Fitting an antibody Fv to an acidic site on a NifU family protein

A surface rich in glutamate and aspartate is awkward to bind, because carboxylates are costly to strip of water unless the binder offers polar partners in return. This site on a bacterial NifU family protein posed that problem, with acidic helices and loops interrupted by leucine, proline and a few basic residues. Nothing was tested at the bench, and all structures and binding outcomes here are a model's predictions.

Target sequence: MRLFRRRPDPEPLDELSESVKAAVDSIGPYARSHGGAIEFVSVEGRIARVRLKGACKGCPMSDITLRLALEKEMKNRELPIDKVEAV

Starting Fv: VH: QVQLVQSGAEVKKPGASVKVSCKASGYISPDAFIHWVRQAPGQGLEWIGKIHLKSGRTHFNQKFEDRATLTVDRSTSTVYMELSSLRSEDTAVYYCAKLFLGANNYWGQGTTVTVSS VL: DIQMTQSPSSLSASVGDRVTITCRTSGNIYNYLAWYQQKPGKAPKLLIYNANKLQDAVPSRFSGSGSGTDYTLTISSLQPEDFATYYCQHNYRSSVTFGGGTKVEIK

Backbone model:
């Protein structure tokens, strides 16, 4: 008997995904200073997937700014990720 | 600049357990995993499993899942690998390692475990 | 789990020879592949990471190539210190697999 379904617990992240998540989390303050938020979603192959929230007034430049900041952070950490994509 | 220093050699009888320690000197991110790999005499490298330093979550090679235990003591930056129900086939050198896919790859010096009756 | 087949298991070569070692996987590992050199009594030494990136202080005669499911280590001109056993390894997703190894011996 189930009236609604809880999401299953997420699978444990692999080592690359943990490192990418740490990079995403580290730019949280920067995202908030731009009126936004950024969440880690997954790594698929060599692509990091994130969710972007709080774009100012529907401005696509806020999303681009956050994505570029994350790409810079991952490059500084020497993470083997080719691209960041918003979902 | 990071060293992984393992405990000394062990001699065990069949049916016993062995616990090998691996202490990190220098900085390792808490988001890193420490892996355990063994090598029997004249054989290749065999992955046993890994442990996430921050959470203590583990993943195992299915072959070892029933007999291997990995733990971490964060206060001493030490991980432990325990292998139970030892058999002569478990005679090997056991390595701890950081095997991240980038350039940050470090191996302990190895711990020889000999299982003999 | 992704299976990994390394070939040949051994080879004999002379100083100056070009040596190639291959590693094939049962599924795409997206270049998350490393090559190691191991000498007797020593831990493995990283040569190549991310399929084709040379580790610092590793001689440029070593190179890695390939993608998807097929990967190659090449030693362009074998030196006396290169007689050793070589392993490929992937660390894609939650599991790690090593190839069976290739012993490179003096002819």
């Amino acid at each position: 008997m189930r009236l609604f379904r809880r999401r299953p617990d997420p699978e444990p992240l692999d080592e690359l995904s943990e490192s990418v998540k740490a990079a995403v989390d580290s730019i949280g303050p920067y995202a908030r200073s731009h009126g936004g938020a950024i969440e880690f979603v997954s790594v698929e192959g060599r692509i990091a997937r994130v969710r972007l929230k709080g774009a100012c007034k529907g401005c696509p430049m806020s999303d681009i700014t956050l994505r570029l900041a994350l790409e810079k952070e991952m490059k500084n950490r020497e993470l083997p990720i080719d691209k960041v994509e918003a979902v | 600049q990071v060293q992984l220093v393992q405990s000394g050699a062990e001699v065990k009888k069949p049916g016993a357990s062995v616990k090998v320690s691996c202490k990190a000197s220098g900085y390792i991110s808490p988001d890193a995993f420490i892996h355990w790999v063994r090598q029997a005499p004249g054989q290749g490298l065999e992955w046993i499993g890994k442990i996430h330093l921050k959470s203590g979550r583990t993943h195992f090679n299915q072959k070892f899942e029933d007999r291997a235990t990995l733990t971490v003591d964060r206060s001493t930056s030490t991980v432990y690998m325990e292998l139970s129900s030892l058999r002569s086939e478990d005679t090997a050198v056991y390595y701890c390692a950081k095997l991240f896919l980038g350039a940050n790859n470090y191996w302990g010096q190895g711990t020889t475990v000999t299982v003999s009756s | 789990d992704i299976q990994m087949t390394q070939s040949p298991s051994s080879l004999s070569a002379s100083v100056g020879d070009r040596v190639t070692i291959t590693c094939r996987t049962s599924g795409n590992i997206y270049n998350y592949l490393a090559w190691y050199q191991q000498k007797p009594g020593k831990a493995p030494k990283l040569l190549i990471y991310n399929a084709n990136k040379l580790q610092d202080a590793v001689p440029s005669r070593f190179s890695g190539s390939g993608s998807g499911t097929d990967y190659t280590l090449t030693i362009s001109s074998l030196q006396p210190e290169d007689f050793a056993t070589y392993y490929c390894q992937h660390n894609y997703r939650s599991s790690v697999t090593f190839g069976g190894g290739t012993k490179v011996e003096i002819k």

Binder residues carry H: or L: for the heavy or light chain, numbered sequentially along each, and target residues have no prefix. At the start, the heavy chain covered Pro12 to Ala22 and reached Leu79 and Pro80, while the light chain met Leu16, Gly45, Arg46 and Pro80. Each design was made from the best one so far, called the template.

The first design put lysine in place of L:Tyr32 and was a poorer predicted binder. The tyrosine had rested against Leu16, Arg46 and Pro80 and hydrogen-bonded to the backbones of Gly45 and Pro80. No reliable complex emerged with lysine, whose charge may have been unwelcome beside nonpolar residues and an arginine.

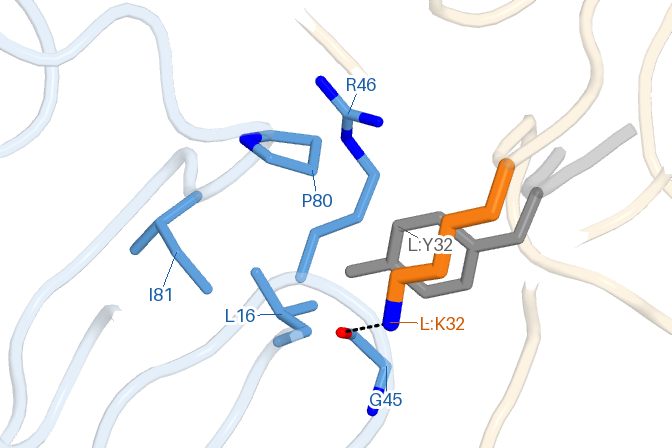
Lysine (orange) in place of L:Tyr32 (gray), with target residues including Leu16, Gly45, Arg46 and Pro80 in blue. These views use one predicted model apiece and draw its polar contacts as dashes; the text follows the consensus of the predictions, so the two can differ.

Isoleucine in place of H:Phe33, together with leucine in place of H:Phe100, was predicted to weaken binding. The first ring had covered Asp14, Glu15 and Glu18, and the second Glu15, Ser19, Leu79 and Pro80. The mutant could not be placed with confidence, and this design alone did not separate the two effects.

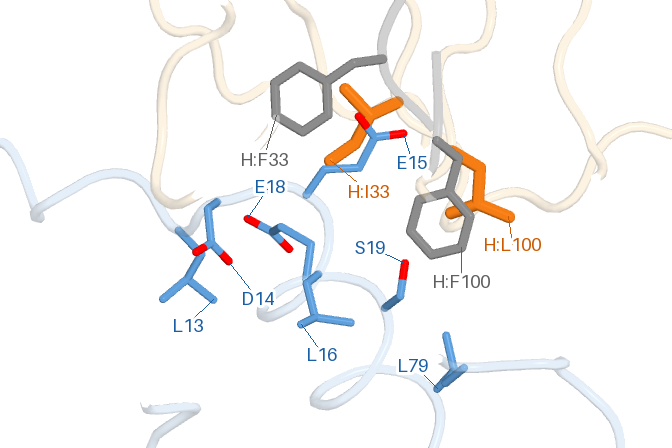
Isoleucine in place of H:Phe33 and leucine in place of H:Phe100, with Asp14, Glu15, Glu18, Ser19 and Leu79.

Glycine in place of L:Ser94 left predicted binding about the same. Serine had only grazed Pro12 and Asp14, and glycine still grazed Asp14. A salt bridge appeared between H:Lys50 and Glu15 without evident benefit, and the template stayed as it was.

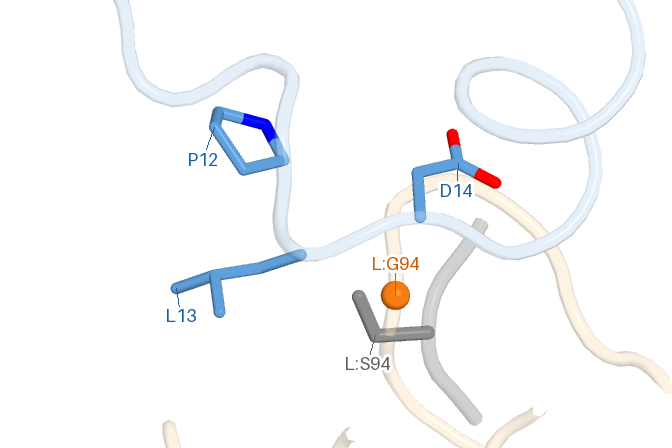
Glycine in place of L:Ser94, with Pro12, Leu13 and Asp14.

Valine in place of H:Phe33 and methionine in place of L:Arg93 were together expected to hurt. The arginine had been in marginal contact with Asp14 and Val43, and the new pose was uncertain. A shorter side chain at H:33 or the loss of positive charge near an acidic surface could each have contributed.

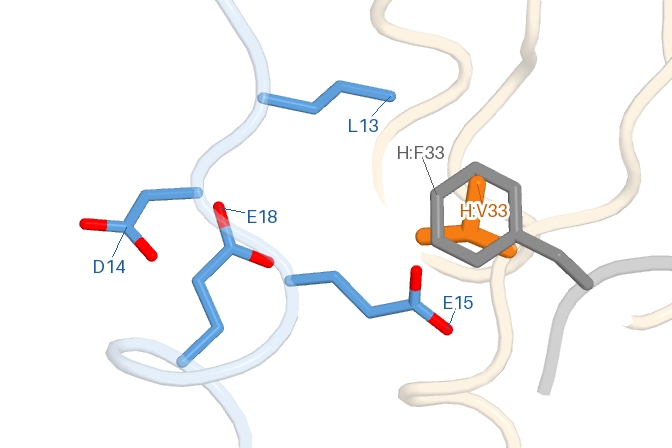
Valine in place of H:Phe33, with Leu13, Asp14, Glu15 and Glu18.

With serine in place of L:Tyr30, predicted binding was essentially unchanged. Serine gave up the packing against Arg46 but kept the Gly45 contact and the backbone hydrogen bond to Arg46, suggesting that the ring added little.

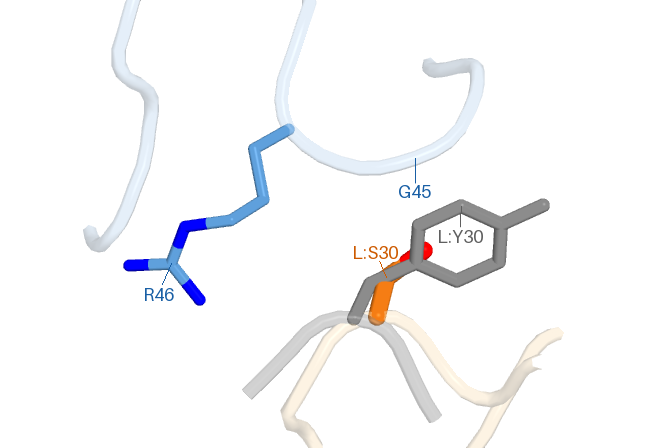
Serine in place of L:Tyr30, with Gly45 and Arg46.

The next design, with glutamate in place of H:Asp31 and aspartate in place of L:Tyr92, was a poorer predicted binder. H:Asp31 had touched Ala22, while L:Tyr92 had just brushed Gly45. Extra negative charge facing an acidic target was a plausible cause, though there was no dependable structure to check it against.

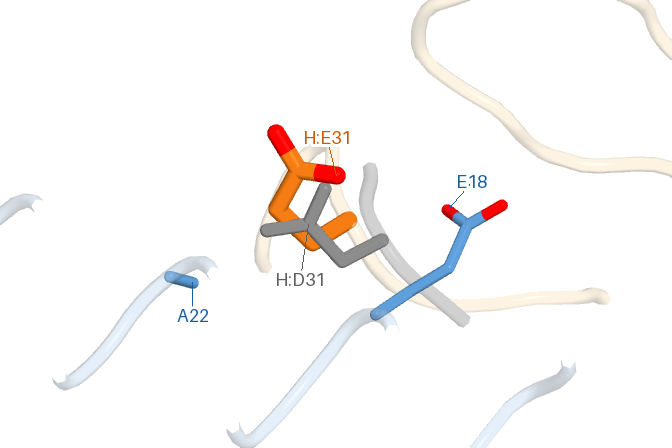
Glutamate in place of H:Asp31, with Glu18 and Ala22.

Asparagine in place of L:Tyr30 was expected neither to help nor to hurt. Its contacts with Gly45 and Arg46 became faint, and L:Tyr32 lost its hydrogen bond to the Pro80 backbone. Apparently these interactions were dispensable.

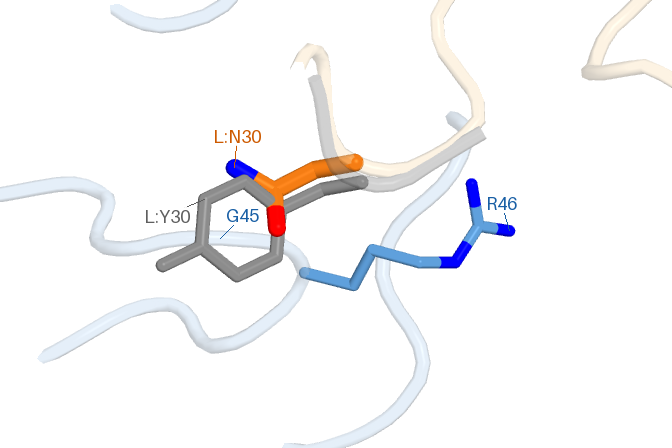
Asparagine in place of L:Tyr30, with Gly45 and Arg46.

Aspartate in place of H:Phe100, combined with tryptophan in place of L:Tyr32, was predicted to weaken binding severely. Both original rings had leaned on Pro80, and the mutant gave no trustworthy pose. A carboxylate near Glu15 may have been repelled, or the larger indole may not have fitted.

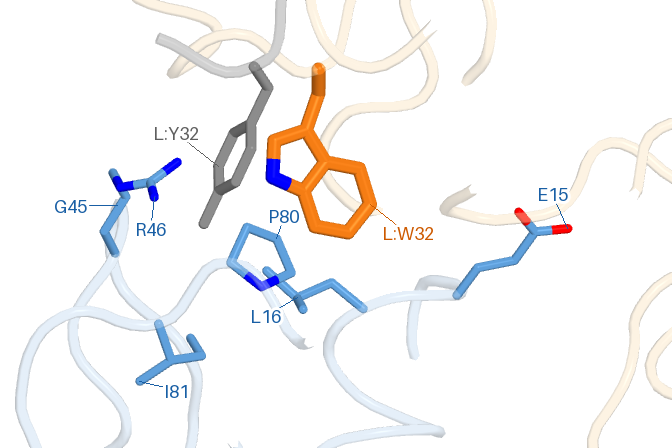
Tryptophan in place of L:Tyr32, with Leu16, Gly45, Arg46 and Pro80.

On its own, isoleucine in place of H:Phe33 made little difference to predicted binding. It kept Asp14 and Glu15 and traded Glu18 for Leu13, while some packing elsewhere against Pro12, Arg46 and Leu79 fell away. The earlier loss with this mutation therefore probably came from leucine at H:100, or from the combination. The starting Fv remained the template.

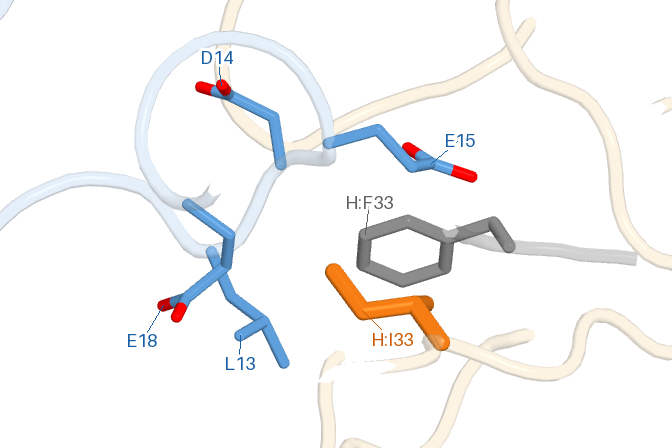
Isoleucine in place of H:Phe33, with Leu13, Asp14, Glu15 and Glu18.

Methionine in place of L:Tyr32 gave a better predicted binder, which became the template. Methionine retained the packing against Leu16 and Pro80 but dropped the Arg46 contact and the hydrogen bonds. The framework residue L:Tyr49 gained a hydrogen bond to Glu78, while H:Arg57 left Pro12 and H:Phe100 drew away from Glu15 and Ser19. Given the lysine result, this patch seemed to suit a side chain that was nonpolar as well as flexible.

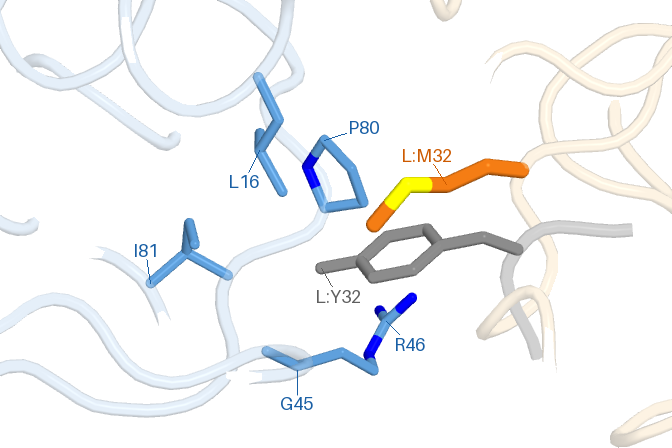
Methionine in place of L:Tyr32, with Leu16, Gly45, Arg46 and Pro80.

Phenylalanine in place of L:Tyr49 was predicted to be neutral and was not kept. Without the hydroxyl, the ring simply lay against Glu78. H:Arg57 regained Pro12, while H:Asp31 lost Ala22 and H:Leu101 lost Leu16. The hydrogen bond to Glu78 seemed to be worth little, perhaps because water served the carboxylate equally well.

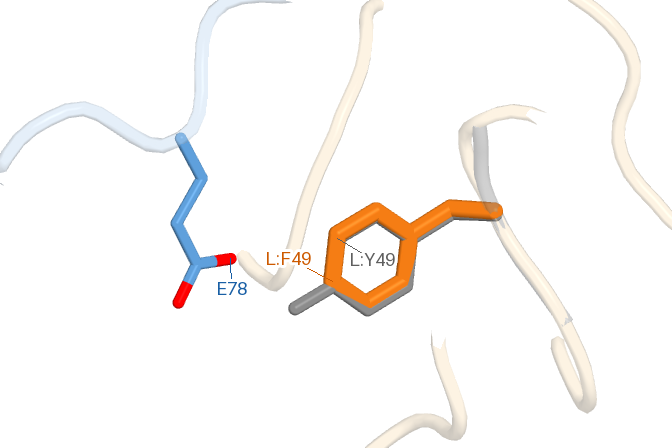
Phenylalanine in place of L:Tyr49, with Glu78 and the old binder superimposed on the new pose.

Glutamine in place of L:Asn50 was predicted to strengthen binding and was carried forward. In the template, asparagine had scarcely reached Glu78. Glutamine hydrogen-bonded to that residue's backbone and sat against Pro80, so the extra methylene probably brought the same amide chemistry within range.

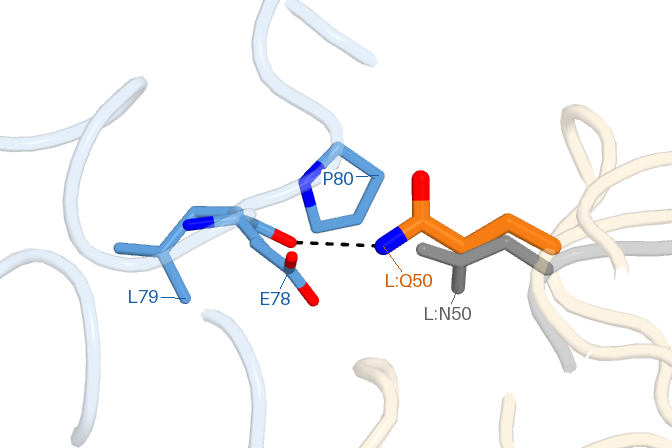
Glutamine in place of L:Asn50, with Glu78, Leu79 and Pro80.

Leucine in place of H:Phe33, paired with threonine in place of L:Tyr49, gave a comparable predicted binder, and the template stood. Leucine held Glu15 and Glu18 and added Leu13, which H:Lys50 and H:His52 also engaged. Threonine made no lasting contact, and H:Leu101 lost Pro80. Gains and losses may have cancelled, or both may have been small.

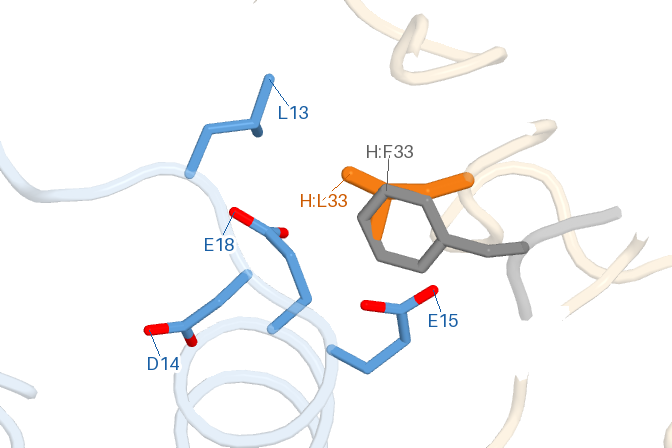
Leucine in place of H:Phe33, with Leu13, Asp14, Glu15 and Glu18.

Tyrosine in place of H:Asp31 and alanine in place of H:Gly102 were together expected to help, and both entered the template. Where aspartate had met only Ala22, tyrosine lay along Glu18, Lys21, Ala22 and Asp25 and hydrogen-bonded to Asp25. Alanine skimmed Arg77 and Glu78, much as glycine had skimmed Glu78. H:Lys50 gained a hydrogen bond to the Leu13 backbone, and H:Arg57 bonded to the Glu11 backbone and touched Leu13. Exchanging a carboxylate for a broad, hydrogen-bonding ring on an acidic helix looked the likelier cause, but neither mutation was tried alone.

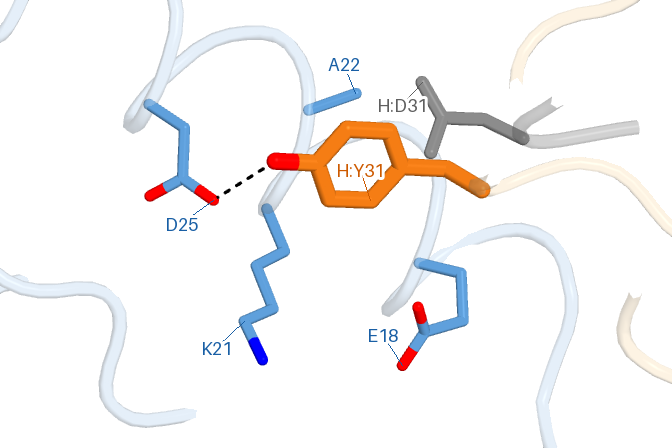
Tyrosine in place of H:Asp31, with Glu18, Lys21, Ala22 and Asp25.

Glycine in place of H:Phe100, with glutamate in place of L:Asn31, produced a better predicted binder, and both were kept. Glutamate turned a glancing contact with Arg46 into a salt bridge. The phenylalanine had by then been resting only on Ser19, glycine hardly met Glu15, and H:His35 lost its hydrogen bond to Glu15. The new charge pair may have outweighed the loss of a ring that was doing little, although the two effects were not separated.

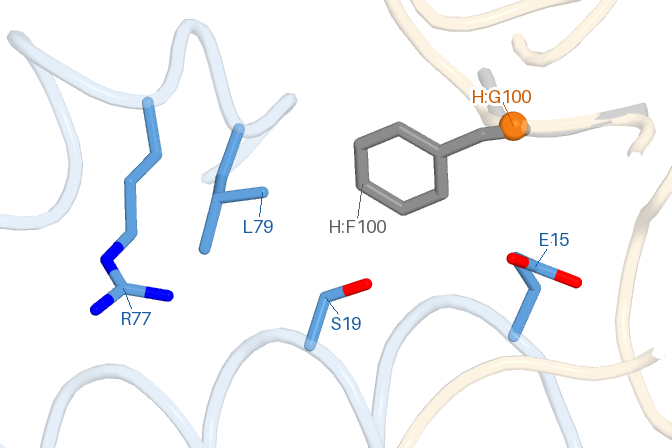
Glycine in place of H:Phe100, with Glu15, Ser19, Arg77 and Leu79.

That design was the best overall, a far better predicted binder than the start, with a confidently modelled interface. It carried H:Tyr31, H:Gly100, H:Ala102, L:Glu31, L:Met32 and L:Gln50.

Final Fv: VH: QVQLVQSGAEVKKPGASVKVSCKASGYISPYAFIHWVRQAPGQGLEWIGKIHLKSGRTHFNQKFEDRATLTVDRSTSTVYMELSSLRSEDTAVYYCAKLGLAANNYWGQGTTVTVSS VL: DIQMTQSPSSLSASVGDRVTITCRTSGNIYEMLAWYQQKPGKAPKLLIYQANKLQDAVPSRFSGSGSGTDYTLTISSLQPEDFATYYCQHNYRSSVTFGGGTKVEIK

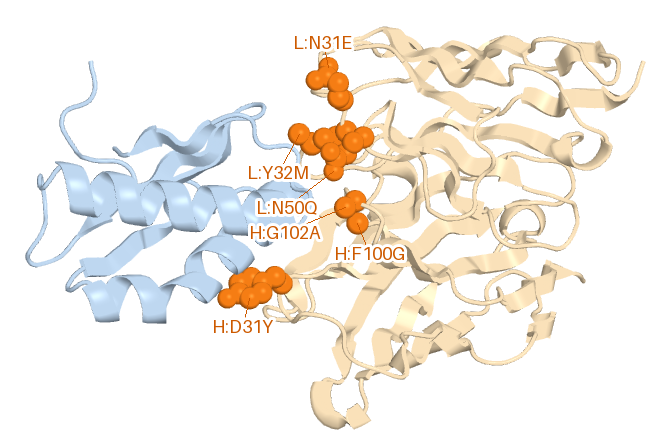
The final complex, with the target in pale blue, the binder in pale orange and side chains that differ from the start as orange spheres.

For this target, the predictions favored nonpolar cover over Leu16 and Pro80, supplied by L:Met32 and H:Leu101, and an amide at L:50 long enough to reach the Glu78 backbone. On the evidence of paired mutations, they also favored tyrosine at H:31 along the helix from Glu18 to Asp25 and a carboxylate at L:31 facing Arg46. Around Glu11 to Glu18, H:Lys50, H:His52 and H:Arg57 supplied hydrogen bonds beside a sizeable hydrophobic residue at H:33, where isoleucine or leucine could stand in for phenylalanine. L:30, L:49 and L:94 were tolerant.

The clearest thing to avoid was lysine at L:32. Designs with new acidic residues at H:31, L:92 or H:100, tryptophan at L:32, or valine at H:33 with loss of L:Arg93 were also poorer predicted binders, though each carried two mutations. H:100 gave no simple size rule, since leucine appeared in a poorer design and glycine, on a later template, in a better one. Added negative charge was favored only where the target offered it a positive partner.